Tuning a minibinder against Vibrio TusB/DsrH

The target is the sulfur relay protein TusB/DsrH from Vibrio.

Target sequence: MLHIIKSVAALDDAMALYSEQDDVLLIEDAVYAANPQHKAFSKVKAPSVFALQSDIEARGMSNRISPSIEVIGYAGFVELTAKQAKSLTWD

Starting minibinder sequence: MSEEERFKIEYVKAVIQGRPVSEEVAKKYGSPGPPLQFGRMNLRDVVDVLRVLRRKTGLSIEVLVRLVRENAEDYDEEILRRAEEILLEEERQ

All structures and binding outcomes here are computed predictions, and none comes from a laboratory measurement.

1. Val15Leu, in the binder's first helix, is predicted to improve binding. Valine only grazes Val78 on a target helix, whereas leucine, longer by one carbon, rests against it. The extra reach probably buries more hydrophobic surface. This mutant becomes the working design.

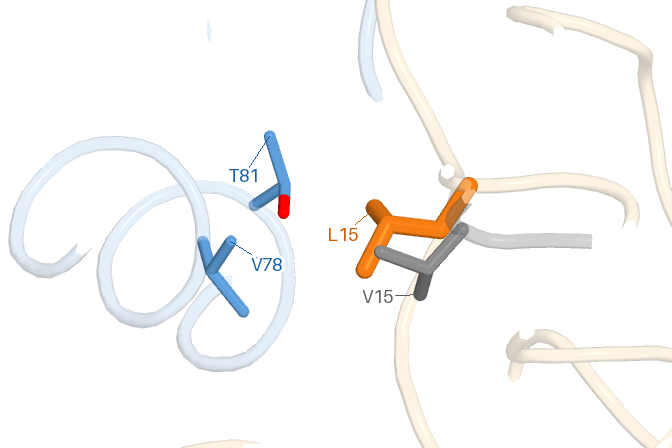
Val15Leu, with the old side chain in gray, the new one in orange, and target residues Val78 and Thr81 in blue. Each close-up shows one of several predicted models, with close polar atoms joined by dashes; the description keeps to bonds found in a majority of the models.

2. Ser31Phe, in a binder loop, is expected to reduce affinity sharply. Serine lies against target Lys86 and shares a backbone hydrogen bond with target Thr81. Phenylalanine contacts target Ala85 and Lys86, but that bond disappears, as does the one from binder Pro32's backbone to target Ser87. The ring seems to displace the loop, so serine stays.

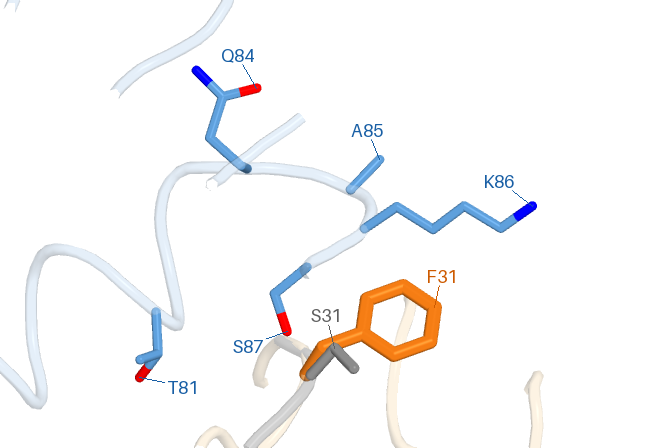
Ser31Phe beside target Thr81, Ala85, Lys86 and Ser87.

3. Met1Pro leaves predicted binding essentially unchanged. Neither residue keeps up any contact with the target from this spot at the start of the chain, and the change is not adopted.

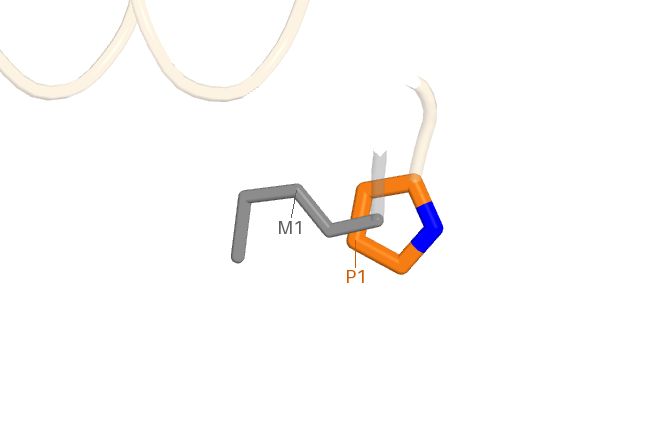
Met1Pro, with no target residue near enough to show.

4. Together, Tyr11Phe, Gly30Leu and Ser31Met are computed to be highly unfavorable. In the working design, Tyr11 brushes target Val78 and Ala82, Gly30 skims target Thr81, Ala82 and Gln84, and Ser31 makes its backbone bond. The mutant cannot be placed reliably on the target. Crowding in the loop is plausible, but no single change can be blamed.

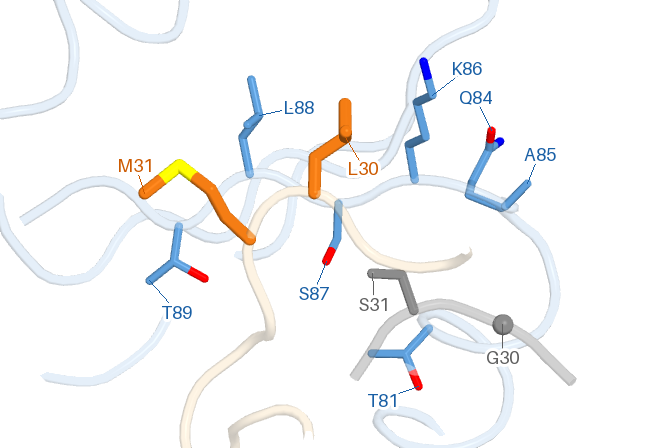
Ser31Met and Gly30Leu overlaid on the working design's pose, near target Thr81 and Gln84 through Thr89.

5. The mutant carrying Gly30Ser, Asp45Phe and Asp48Leu is far inferior by the score. Both aspartates belong to the binder's third helix, where Asp45 leans on target Tyr74 and Asp48 just reaches target Ala75. Hydrophobic replacements might seem to suit those neighbors, but no dependable complex emerges to show what they or the new serine do.

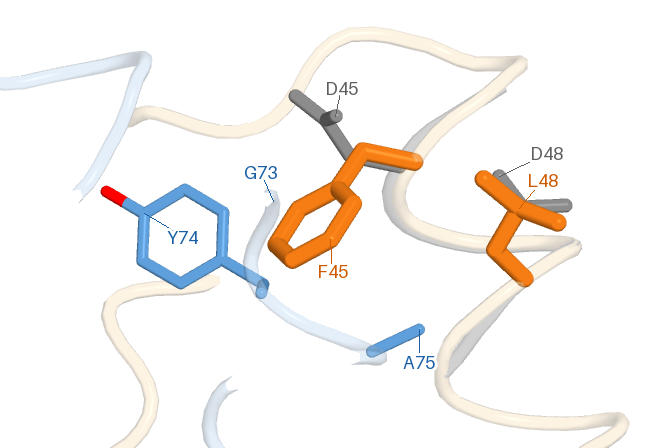
Asp45Phe and Asp48Leu overlaid on the working design's pose, near target Gly73, Tyr74 and Ala75.

6. Combining Ala26Val, Val49Phe and Val52Leu is predicted to impair binding severely. Binder position 26 still only grazes target Ala85. On the third helix, Phe49 trades target Tyr74 for Val78, while Leu52 adds target Ala75 to its contacts with Val78 and Glu79. Binder Leu36 loses its hold on Val78, suggesting that the added bulk disrupts existing packing.

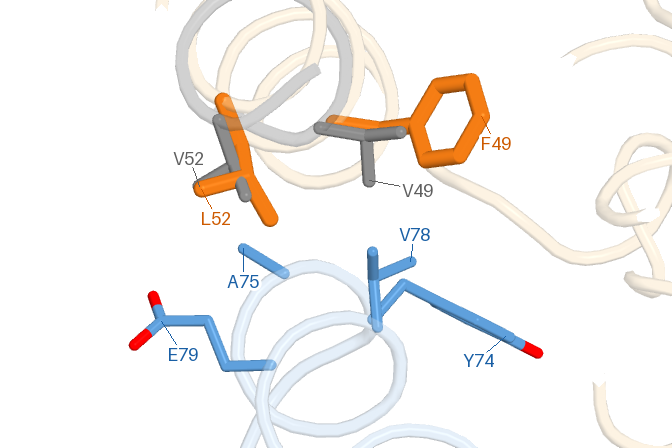
Val52Leu and Val49Phe with target Tyr74, Ala75, Val78 and Glu79.

7. With Met41Leu, affinity is expected to fall steeply. The binder's loop methionine lies against target Tyr74, and the mutant has no trustworthy placement. Although similarly hydrophobic, branched leucine may be unable to follow the ring as flexible methionine does.

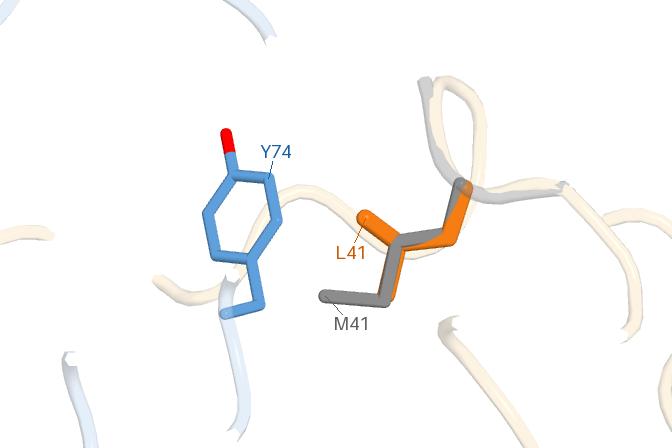
Met41Leu next to target Tyr74.

8. Ala26Leu, Ser31Tyr and Gln37Phe are computed to be strongly unfavorable as a set. They put larger side chains at the binder's hydrogen-bonded Ser31 and at two light contacts, Ala26 with target Ala85 and Gln37 with target Tyr74. The resulting complex is uncertain, though a ring at position 31 recalls Ser31Phe.

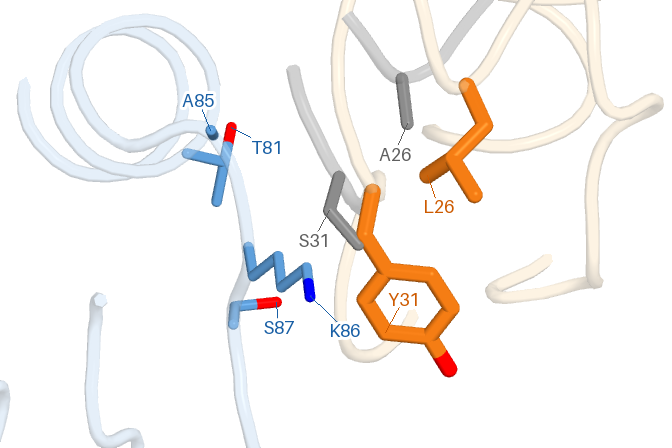
Ser31Tyr and Ala26Leu with target Thr81, Ala85, Lys86 and Ser87.

9. Tyr29Phe, in the binder's second helix, is about level with the working design by the score. Either ring makes only glancing contact with target Ala82, so the hydroxyl appears to matter little. Tyrosine is retained.

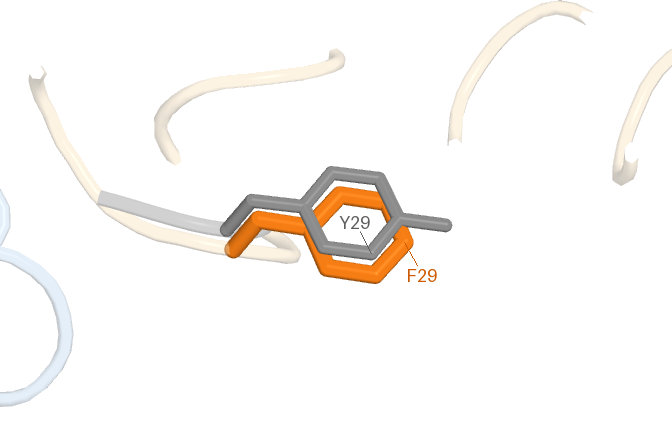
Tyr29Phe, with no target residue within drawing distance.

10. Ser31Gly is predicted to impair binding. Glycine forms a backbone hydrogen bond with target Ala85, but gives up the bond to target Thr81 and the contact with Lys86. Serine's small side chain may help hold the backbone in position, which would explain why removing it affects a backbone bond.

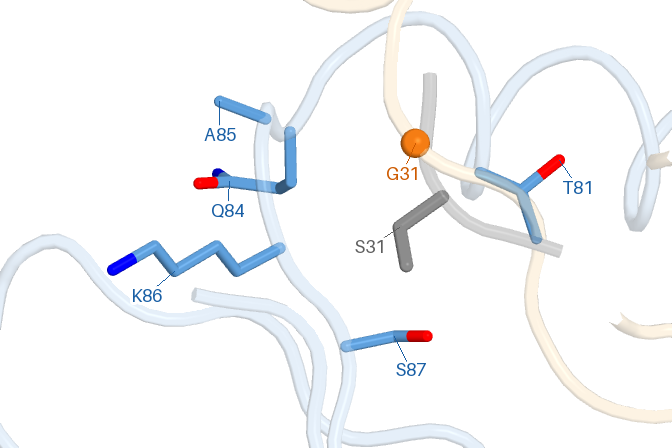
Ser31Gly alongside target Thr81, Ala85 and Lys86.

11. Tyr29Ser, Asp45Leu and Leu53Ile together are expected to reduce affinity greatly. Beforehand, binder Asp45 sits against target Tyr74, while binder Tyr29 and Leu53 lightly touch target Ala82 and Val78, respectively. The mutant's contacts cannot be read with confidence. Asp45 has now been replaced in two poor mutants, but never alone.

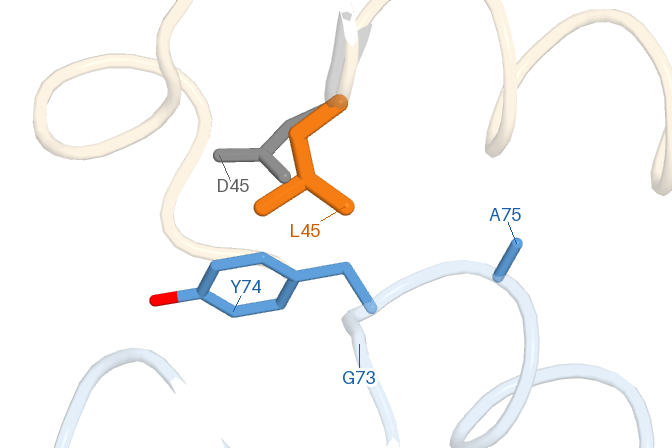
Asp45Leu overlaid on the working design's pose, near target Gly73, Tyr74 and Ala75.

12. Leu15Tyr is much inferior by the score. Leucine's fit against target Val78 gives way to a complex with no settled arrangement. A large ring with a polar tip is probably too much for this nonpolar spot, and leucine stays.

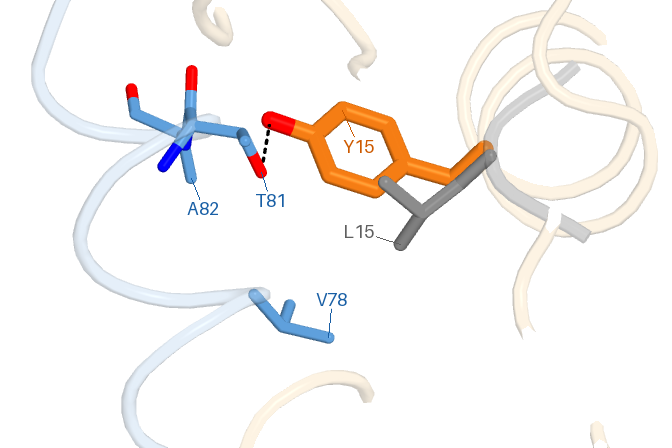
Leu15Tyr with target Val78, Thr81 and Ala82.

13. The combination of Met1Pro, Phe7Lys and Lys56Phe is expected to enhance affinity. Binder positions 1 and 7 have no lasting target contact before or after. On the third helix, Lys56 only brushes target Ala82, whereas Phe56 lies across target Val78, Glu79 and Ala82. That packing is a tempting explanation, but it is not tested separately. All three changes enter the working design.

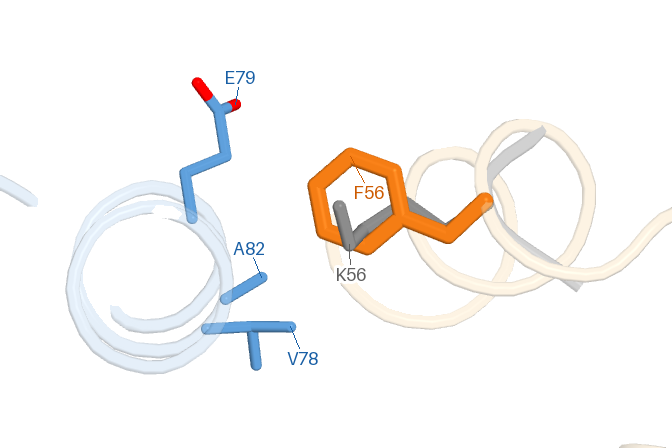
Lys56Phe facing target Val78, Glu79 and Ala82.

14. Gly33Leu, Gln37Ile and Leu53Met are jointly predicted to impair binding badly. The original residues make only faint contacts: Gly33 with target Ile4, Thr81, Ser87 and Thr89, Gln37 with target Tyr74, and Leu53 with target Val78. Leucine may not fit where the loop glycine passes the target's strands, but without a reliable complex this remains a guess.

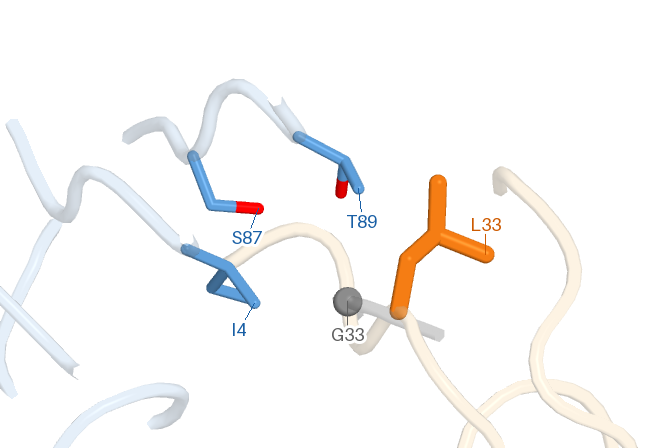
Gly33Leu near target Ile4, Ser87 and Thr89.

15. Tyr11Ile is computed to be very unfavorable, and the binder's position becomes uncertain. Tyrosine's slight touch on target Ala82 does not explain so large an effect. Perhaps the ring supports the binder's own fold.

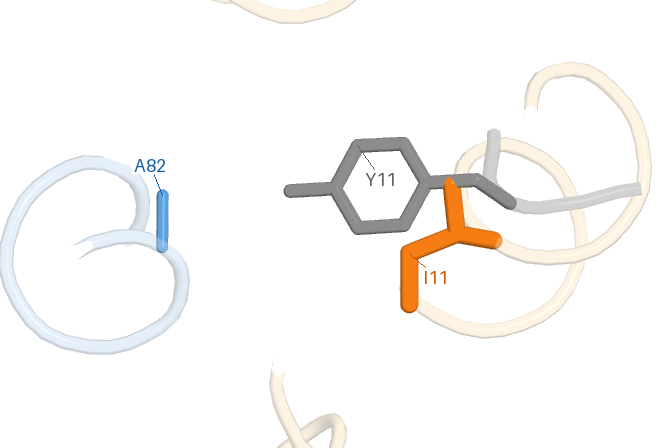
Tyr11Ile beside target Ala82.

16. A large reduction in affinity is expected from Met41Phe. Phenylalanine still meets target Tyr74, and binder Val52 even gains contact with target Ala75, so the contacts do not account for the result. Taken with Met41Leu, it suggests that methionine's particular shape matters.

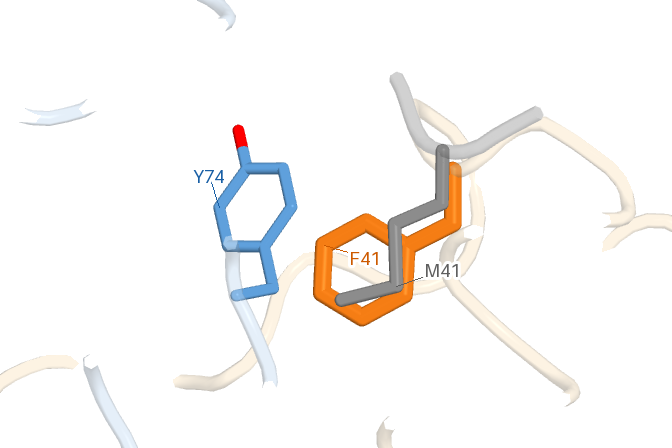
Met41Phe with target Tyr74.

17. Phe56Asn is superior by the score and joins the working design. The ring's packing against target Val78, Glu79 and Ala82 shrinks to a light touch on Ala82. Elsewhere, binder Ser31 gains a backbone hydrogen bond with target Gln84, and binder Val49 picks up target Ala75. A smaller, neutral residue may let the rest of the interface settle more closely.

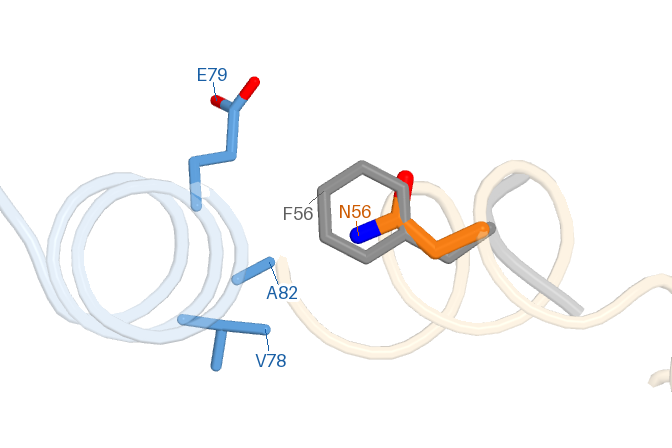
Phe56Asn opposite target Val78, Glu79 and Ala82.

18. Leu15Phe is predicted to impair binding substantially. The ring keeps target Val78 and also reaches Thr81, but binder Val49 shifts from target Ala75 to Val78. As with tyrosine, an aromatic side chain may be too bulky here, nudging neighboring contacts out of place.

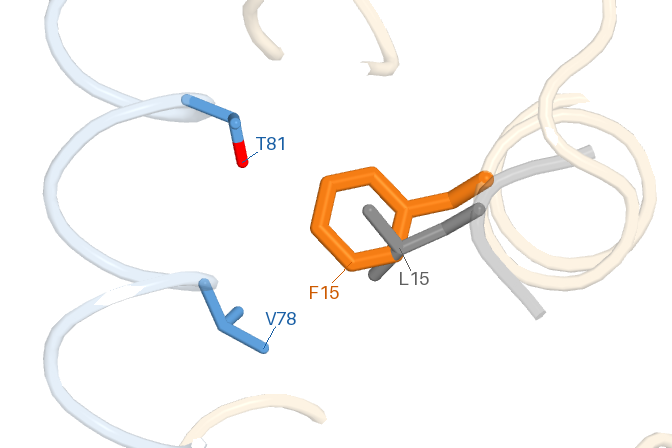
Leu15Phe next to target Val78 and Thr81.

19. The mutant with Ser31Asn, Gly33Leu and Gln37Phe is far inferior by the score. Asn31 makes a backbone hydrogen bond to target Ser87 but loses serine's bonds with target Thr81 and Gln84 and its contact with Lys86. Binder Pro32 also loses its bond to Ser87. Leu33 merely skims the target, and Phe37 has no stable contact. The disrupted loop bonding is a likely cause, though the three changes cannot be separated.

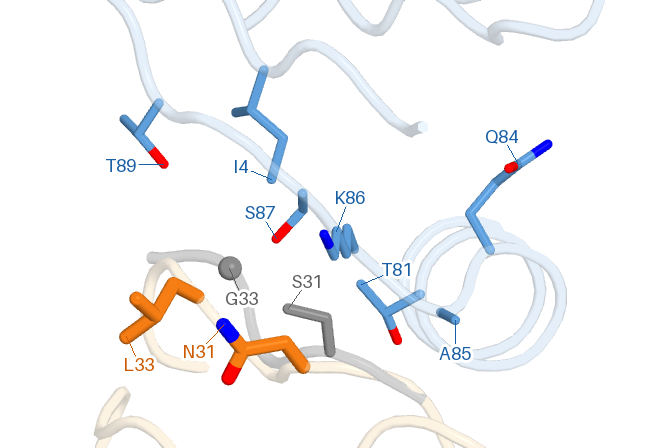
Ser31Asn and Gly33Leu among target Ile4, Thr81, Gln84, Lys86 and Ser87.

The best design overall is mutant 17, which is far superior to the start by the score and has a confidently predicted interface. Relative to the starting sequence, it carries Met1Pro, Phe7Lys, Val15Leu and Lys56Asn.

Final sequence: PSEEERKKIEYVKALIQGRPVSEEVAKKYGSPGPPLQFGRMNLRDVVDVLRVLRRNTGLSIEVLVRLVRENAEDYDEEILRRAEEILLEEERQ

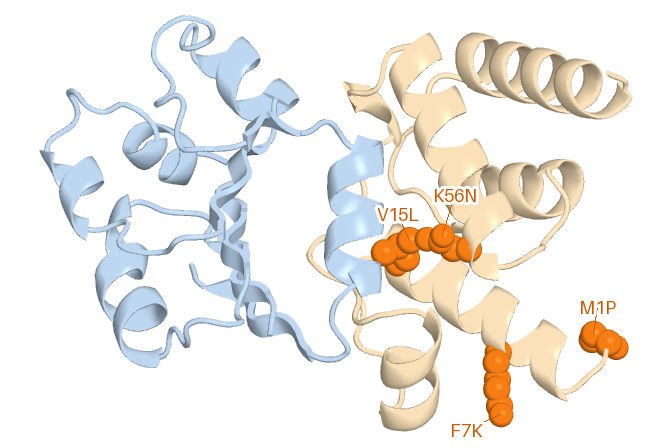
The final complex, with the target in pale blue, the binder in pale orange, and side chains that differ from the start as orange spheres.

The predictions favor a binder that covers the target's helical face with moderately sized, mostly hydrophobic side chains. Binder Leu15, Leu36 and Val52 gather around target Val78, with Leu36 also meeting target Phe77. Binder Met41, Asp45 and Val49 lie against target Tyr74, and binder Arg55 forms a salt bridge with target Glu79. Among the residues tried, leucine is preferred at binder position 15, methionine at 41, tyrosine at 11 and small, polar asparagine at 56.

They also favor a closely fitting binder loop. Its Ser31 hydrogen-bonds with target Thr81, Gln84 and Ser87, its Pro32 backbone bonds to target Ser87, and its Pro34 rests on target Ile4. The predictions argue against replacing Ser31 with either glycine or a bulky residue, and against aromatic rings at binder positions 15 and 41. On this target, a larger side chain that gains a contact while disturbing established ones tends to lower the expected affinity.